User: The target is the cobalt-zinc-cadmium resistance protein CzcD from Luteococcus, possibly just one domain of it.

Target sequence: MTTELPLANQSGGCGCGHEHEIEVPTLVAGQIPHAVRHGAIIGALGQLPSGGRMDLVAPHVPTPLLDQIEQLFPGVYSTQVIDPTPQAYRIRFTKA

Starting nanobody, numbered sequentially along the chain: EVQLVESGGGLVQAGGSLRLSCVASGIIGMDHEMAWYRQPPGNERDWVATIHKKYTWYADSVKGRFTVSRDNAKNTLYLQMNSLEPEDTATYYCWDNDRKIWGQGTLVTVSS

Predicted complex (target, then binder):
């Protein structure tokens, strides 16, 4: 039995007339099985268009993953940390 | 038991600079994820900066003015604060994310 990838889901269909935020796809690292975690995150980043964004929620900054991304895709992704707490980091990736 | 001790706080005029230090007692892992937080008077503790290995990140409010760094030989984390503003007045705390421990804090007061 395969484990479903956790993906933040907002209902399809734009609410008319007052959208002030663009949905950013969000993965929760702890909900991805460890054995496939880095591959799943990297695969998701690869699906982004130029200028596309994706958030990753994790209990710490995932520097081994960041090293791997820079080795595989030098200069393609940048990161921003969004409103972290000691218990949770939200890392926003932007694809060049 | 490992303790984190901040120092370097004090009263400074707006536009001034301070360097905060956070010294770890006992053995500190050289690659620990370390951070600075601050608690303005009467407010919640806010994130300032994180350092892990070669990576650093900063809150937007301090980016370009503050620099986090460390000296592993001295088991010391630093926060260089330049162009200080009254809004930077707070108690500054060192955080070791690997051990889940806080320092005791050092007060920075920035006068206009």
């Amino acid at each position: 039995m395969t484990t479903e990838l956790p993906l933040a889901n907002q209902s399809g269909g734009c609410g008319c007339g007052h959208e002030h935020e663009i949905e950013v796809p969000t993965l929760v690292a702890g909900q991805i099985p460890h054995a496939v975690r880095h591959g799943a995150i990297i695969g998701a980043l690869g699906q982004l268009p130029s200028g596309g964004r994706m958030d990753l929620v994790a209990p710490h900054v995932p520097t081994p993953l960041l090293d791997q991304i820079e080795q595989l895709f030098p200069g393609v992704y940048s990161t921003q940390v969004i409103d972290p707490t000691p218990q949770a980091y939200r890392i926003r990736f932007t694809k060049a | 038991e490992v303790q984190l001790v901040e120092s370097g706080g004090g009263l400074v005029q707006a536009g001034g600079s301070l360097r905060l230090s956070c010294v770890a007692s006992g053995i500190i892992g050289m690659d620990h994820e370390m951070a600075w937080y601050r608690q303005p008077p009467g407010n919640e503790r806010d994130w300032v900066a994180t350092i892990h290995k070669k990576y650093t990140w900063y809150a937007d409010s301090v980016k370009g003015r503050f620099t986090v760094s460390r000296d592993n030989a001295k088991n010391t984390l630093y926060l260089q604060m330049n162009s200080l503003e009254p809004e930077d007045t707070a108690t500054y705390y060192c955080w070791d994310n690997d051990r889940k421990i806080w320092g005791q804090g050092t007060l920075v007061t920035v006068s206009s």

Every structure and binding effect here is computed rather than measured.

Give a verdict on the binder swap N97Y: is predicted binding tighter, looser or the same?

Advisor: About the same. N97, in CDR3, only grazes the target's P59, H60 and P86. Tyrosine rests against P86 and Y89 and hydrogen bonds to Y89 and the T85 backbone, while the binder's E33 and Y37 pick up bonds to the target's H60 and T85 backbone, respectively. The contacts don't explain why this brings no gain. The starting design remains the running best.

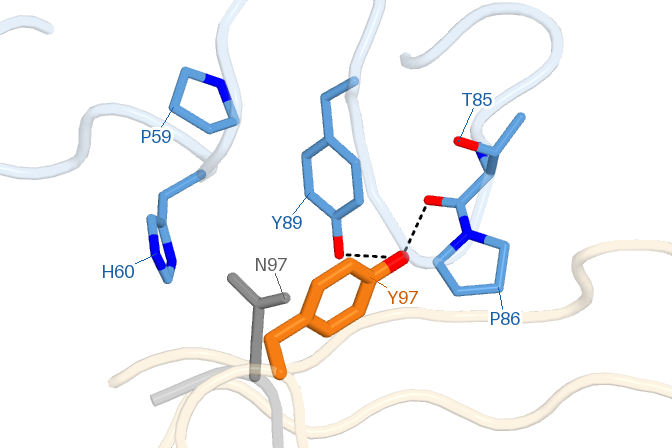
N97Y beside target P59, H60, T85, P86 and Y89, with the old side chain gray, the new one orange and the target's residues blue. These views use one predicted model apiece and draw its polar contacts as dashes; the text goes by what most predictions agree on, which may be fewer bonds.

User: Does H52W improve the modelled fit with the target?

Advisor: No, predicted binding worsens sharply. H52, in CDR2, touches and hydrogen bonds to the target's T63. With tryptophan, the binder cannot be placed reliably, so there are no new contacts to interpret. The larger ring may simply not fit. H52 stays.

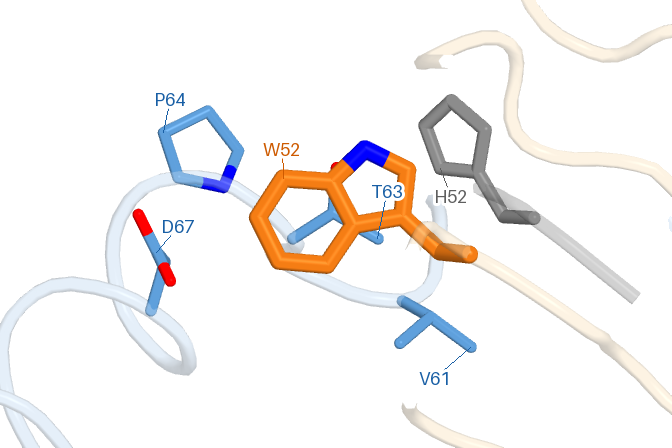
H52W with target V61, T63, P64 and D67.

User: Would T50I be a predicted gain or loss for binding?

Advisor: A large gain. T50, in CDR2, touches the target's Y89 and hydrogen bonds to it. Isoleucine gives up the bond but keeps the contact and also reaches the target's P84. A branched hydrocarbon probably suits the space between these two rings better than a hydroxyl does. This mutant becomes the running best.

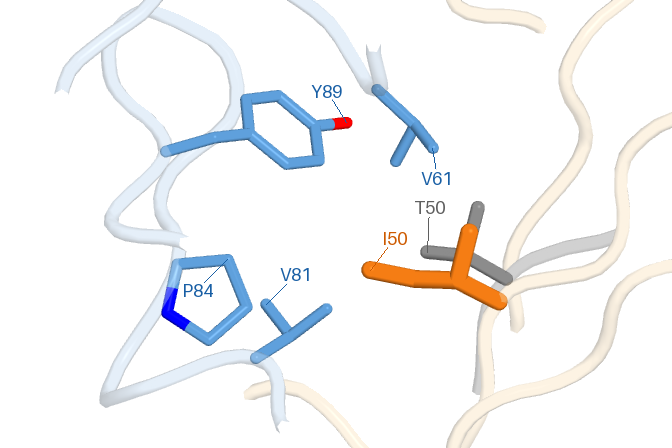
T50I among target V61, V81, P84 and Y89.

User: With K100E added, is modelled binding tighter, looser or the same?

Advisor: Tighter. K100, in CDR3, only brushes the target's P86, whereas glutamate lies against its Q87. The binder's N97 also gains hydrogen bonds to the target's P59 backbone and to Q87. No salt bridge appears, so the benefit may come from a better seated CDR3 more than from charge pairing. K100E joins T50I in the running best.

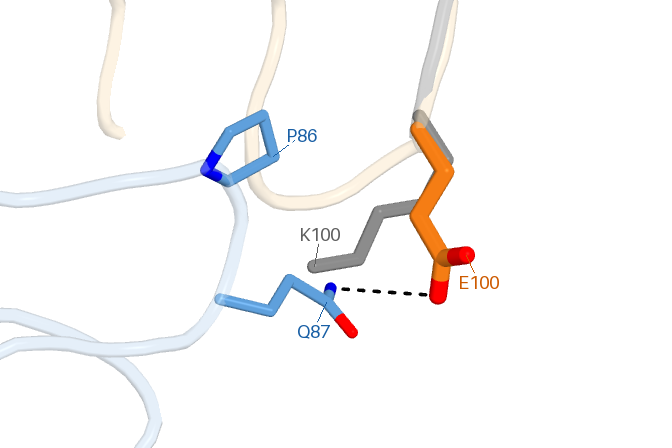
K100E next to target P86 and Q87.

User: Does H52K make the predicted interface more complementary?

Advisor: No, predicted binding worsens. Lysine still touches the target's T63 but loses histidine's hydrogen bond to it, instead contacting V61 and bonding to its backbone. The binder's K53 also forms a salt bridge with the target's D67. These additions apparently don't replace a compact ring bonded to T63, so H52 is kept.

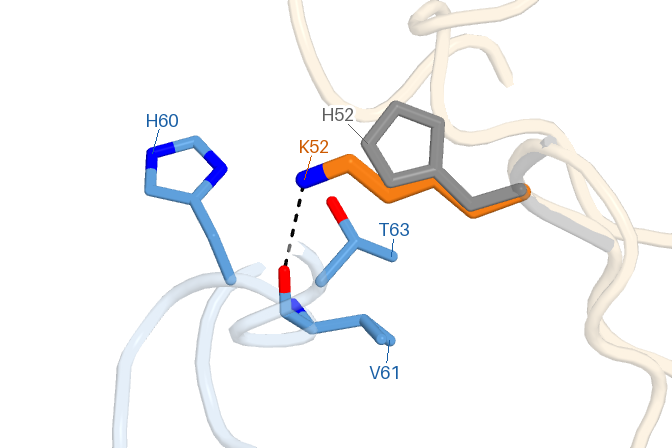
H52K with target H60, V61 and T63.

User: Is Y55F expected to be a gain or a loss?

Advisor: A large loss. Y55, in CDR2, lies along the target's helical residues T63, L66 and D67, and hydrogen bonds to both the side chain and backbone of D67. Phenylalanine touches the same residues but makes neither bond. Since the swap removes only the hydroxyl, those bonds look essential. The running best keeps Y55.

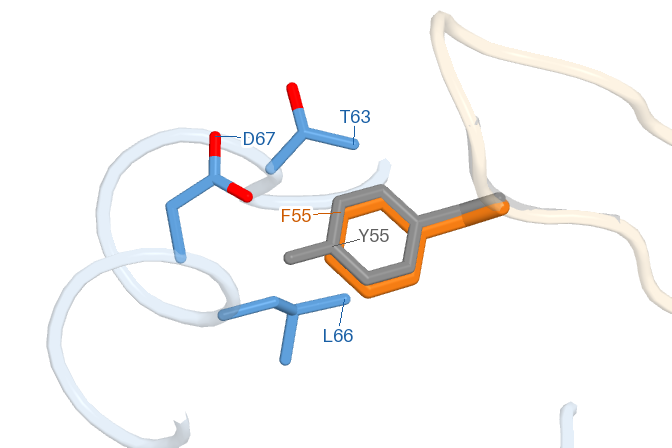
Y55F against target T63, L66 and D67.

User: What is the predicted verdict on N97W: tighter, looser or the same?

Advisor: Much looser. In the running best, N97 bonds to the target's P59 and Q87 backbones, bonds to Q87 through its own backbone, and touches Q87 and Y89. Tryptophan trades this network for contact with H60 and Y89 and a bond to the P86 backbone, and the binder's E100 loses Q87. Tyrosine may have been tolerated earlier because the network had not yet formed. N97 stays.

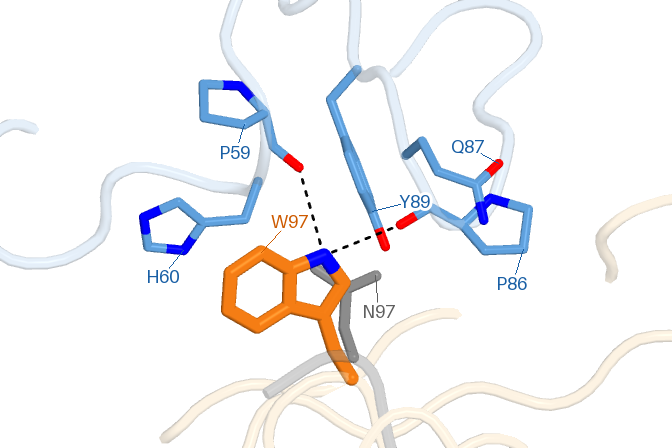
N97W among target P59, H60, P86, Q87 and Y89.

User: Does N97F improve the computed fit?

Advisor: No, predicted binding falls steeply. Phenylalanine sits against the target's P86 and Y89, but its ring cannot hydrogen bond as an amide does. The links to the target's P59 and Q87 vanish, and the binder's E100 again leaves Q87. Nonpolar contact seems a poor substitute here, and the swap is dropped.

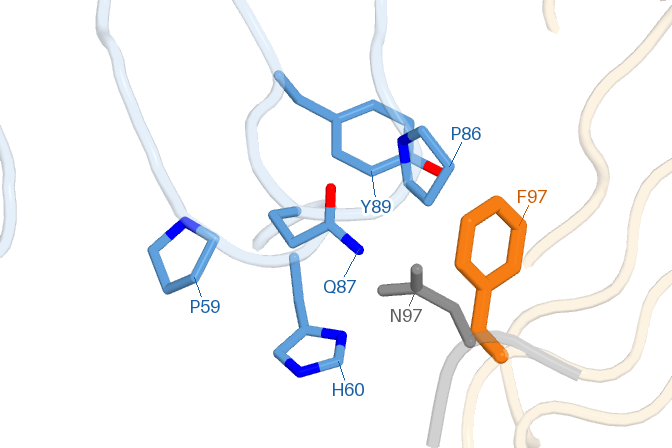
N97F with target P59, H60, P86, Q87 and Y89.

User: Would I50D be a modelled gain or loss?

Advisor: A heavy loss. I50 nestles against the target's P84 and Y89, and with aspartate no dependable binding arrangement emerges. Burying a charge on this largely nonpolar patch would cost it its surrounding water, which is a plausible cause. I50 is retained.

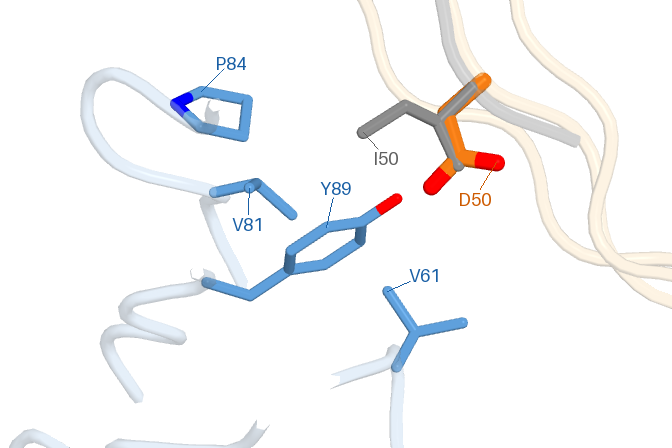
I50D laid onto the earlier design's pose, with target V61, V81, P84 and Y89.

User: And N97I: tighter, looser or the same in the predictions?

Advisor: Far looser. Isoleucine makes none of asparagine's hydrogen bonds and only skims the target's H60, P86 and Y89. The binder's E33, E100 and W102 also lose packing against the target's Y89, Q87 and P86, respectively. Isoleucine is close to asparagine in size, which suggests that polarity matters here as well as bulk. The running best is unchanged.

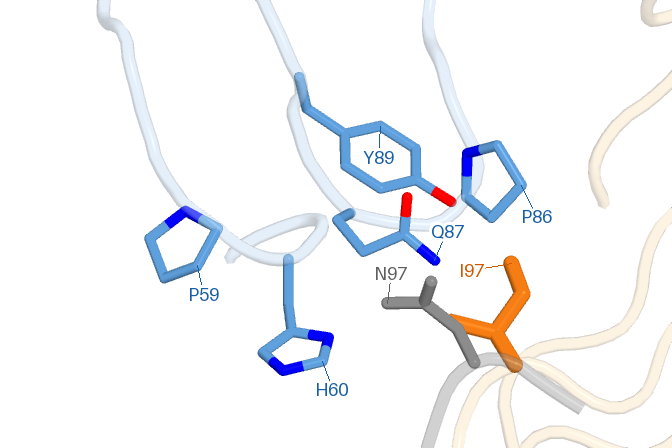
N97I near target P59, H60, P86, Q87 and Y89.

User: Does W95V give better predicted complementarity?

Advisor: No, modelled binding is much weaker. W95, in CDR3, rests on the target's P86, and aromatic rings pair well with proline. The shorter valine makes no lasting contact with the target, and the binder's N97 loses its bonds to the target's P59 and Q87. Tryptophan may therefore both cover the proline and brace CDR3. It stays.

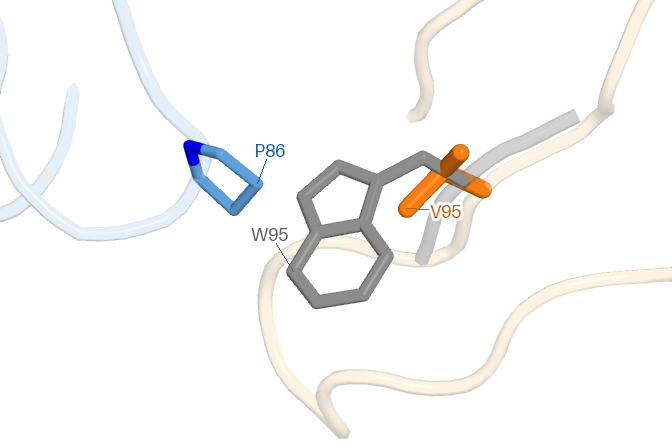
W95V beside target P86.

User: Gain or loss for predicted binding with Y55L?

Advisor: A large loss. Leucine reaches only the target's L66, giving up tyrosine's contacts with T63 and D67 and its bonds to D67. The binder's N97 also stops packing against the target's Q87. As with phenylalanine, a purely nonpolar side chain seems unable to hold this helix. Y55 remains.

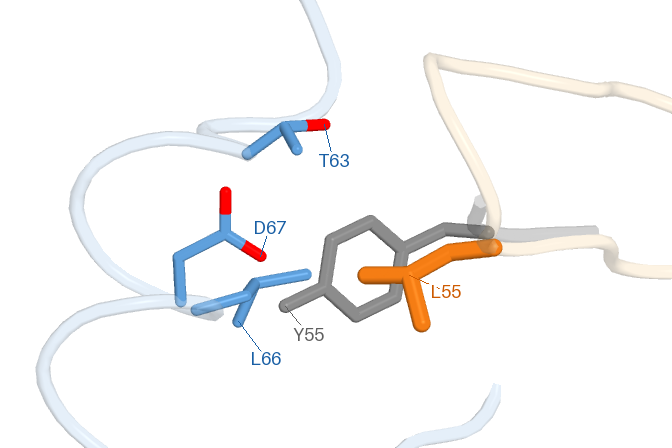
Y55L with target T63, L66 and D67.

User: Give a verdict on I50F: is computed binding tighter, looser or the same?

Advisor: Much looser. Phenylalanine keeps the target's Y89 but exchanges P84 for V61. The binder's E33 loses its packing against V61 and Y89 and its bond to Y89. New bonds from E33 to the target's H60 and from the binder's N97 to Y89 don't compensate. The ring probably crowds E33, and the swap is not kept.

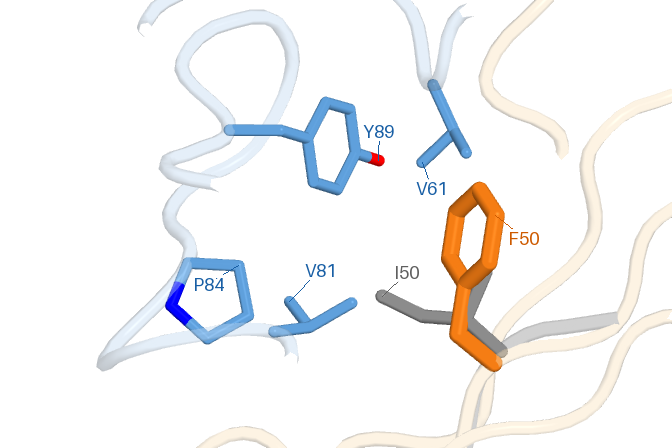
I50F among target V61, V81, P84 and Y89.

User: Does I50M improve the fit in the model?

Advisor: No, predicted binding drops a long way. Methionine touches the target's V61, V81 and Y89 but misses P84, and the binder's N97 no longer packs against the target's Q87. Being hydrophobic is apparently not enough, and isoleucine's compact branching may be what lets it meet both P84 and Y89. I50 stays.

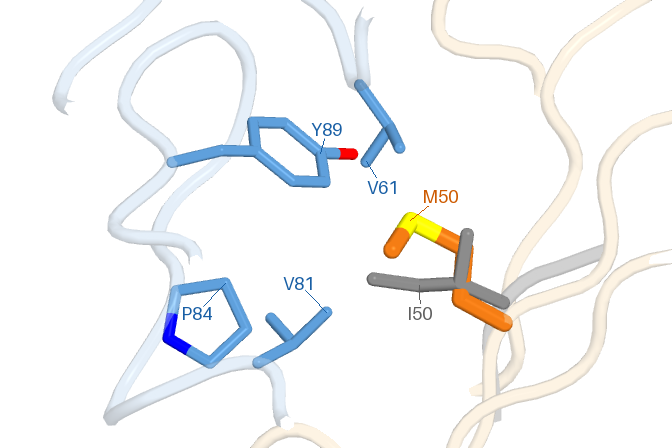
I50M with target V61, V81, P84 and Y89.

User: Would W57Y be an expected gain or loss for binding?

Advisor: A gain. W57, in CDR2, touches the target's V61, L66, Q80 and V81 and hydrogen bonds to T79. Tyrosine lets go of L66, keeps the rest, and now sits against T79 as well as bonding to it. The smaller ring may fit more neatly along the target's strand from T79 to V81. W57Y enters the running best alongside T50I and K100E.

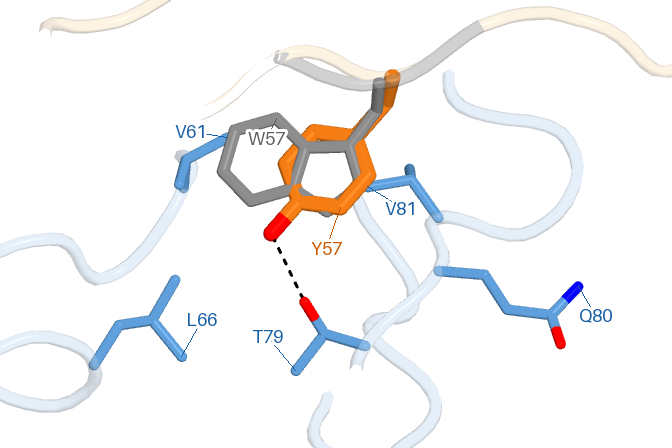
W57Y with target V61, L66, T79, Q80 and V81.

User: Is predicted binding tighter, looser or the same with E33F?

Advisor: Far looser. E33, in CDR1, touches the target's H60, V61 and Y89 and hydrogen bonds to Y89 and the V61 backbone. Phenylalanine touches the same residues without the bonds, and the binder shifts position. Its H52 loses the bond to the target's T63, and its N97 loses bonds to P59 and Q87. Glutamate appears to keep the interface aligned, so it is retained.

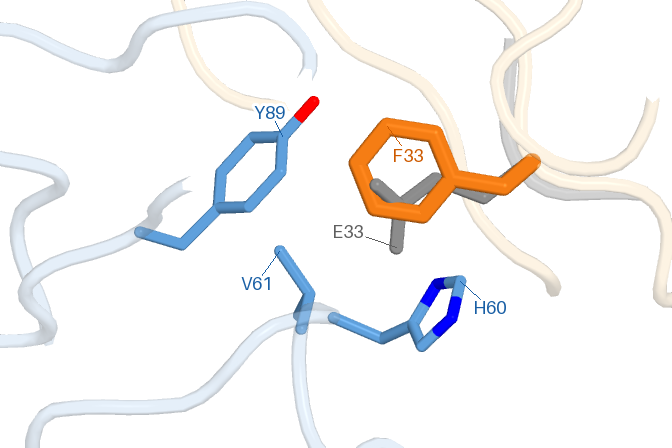
E33F against target H60, V61 and Y89.

User: With Y57 now in place, does I50F improve the modelled fit?

Advisor: No, predicted binding is again much worse. Phenylalanine once more keeps the target's Y89 and trades P84 for V61. The binder's E33 loses its contact with V61 and its bonds to the V61 backbone and Y89. It gains a bond to the target's H60, and the binder's W47 meets the target's V81, but neither makes up the loss. Crowding of E33 is again a likely cause, and I50 stays.

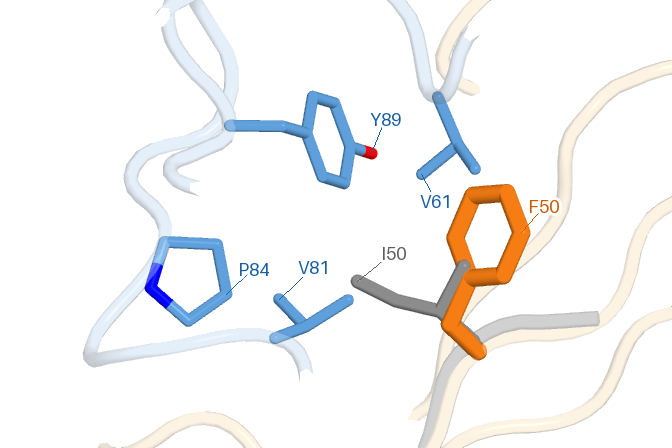
I50F in the Y57 design, with target V61, V81, P84 and Y89.

User: Which design comes out best overall?

Advisor: The one carrying T50I, K100E and W57Y. It is predicted to bind far better than the start, and its interface is modelled with confidence.

Final sequence: EVQLVESGGGLVQAGGSLRLSCVASGIIGMDHEMAWYRQPPGNERDWVAIIHKKYTYYADSVKGRFTVSRDNAKNTLYLQMNSLEPEDTATYYCWDNDREIWGQGTLVTVSS

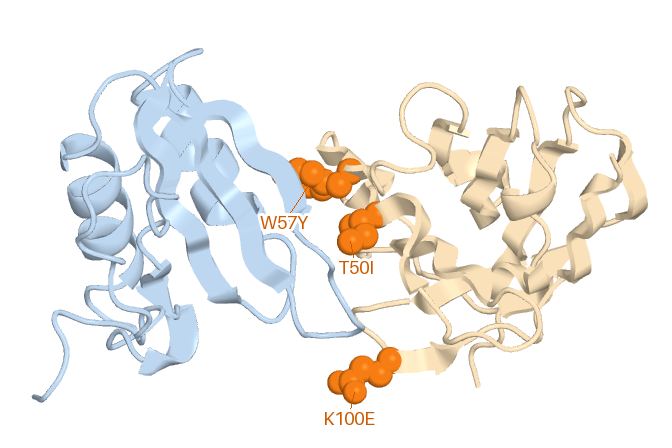
The whole final complex, with the target pale blue, the binder pale orange and the side chains that differ from the start as orange spheres.

User: What does this target want from a binder?

Advisor: The predictions favor closely fitted nonpolar contacts held in place by specific hydrogen bonds. On the nonpolar side, they favor a compact, branched isoleucine at binder position 50, against the target's P84 and Y89, and tryptophan at 95, over the target's P86. The binder's framework residues Y37 and W102 also meet P86, and its W47 meets P84, though these positions are untested.

The favored polar anchors are the binder's E33 for the target's V61 backbone and Y89, histidine at 52 for T63, and tyrosine at 55 for D67. Tyrosine is preferred to tryptophan at 57, along the target's strand at T79. In CDR3, glutamate is preferred to lysine at 100, together with an asparagine at 97 that bonds to the target's P59 and Q87.

The predictions argue against aspartate, phenylalanine or methionine at binder position 50, tryptophan or lysine at 52, and shrinking W95 to valine. They also disfavor trading the hydrogen bonds of E33, Y55 or a well-seated N97 for hydrophobic contact, even when the new side chain touches the same target residues.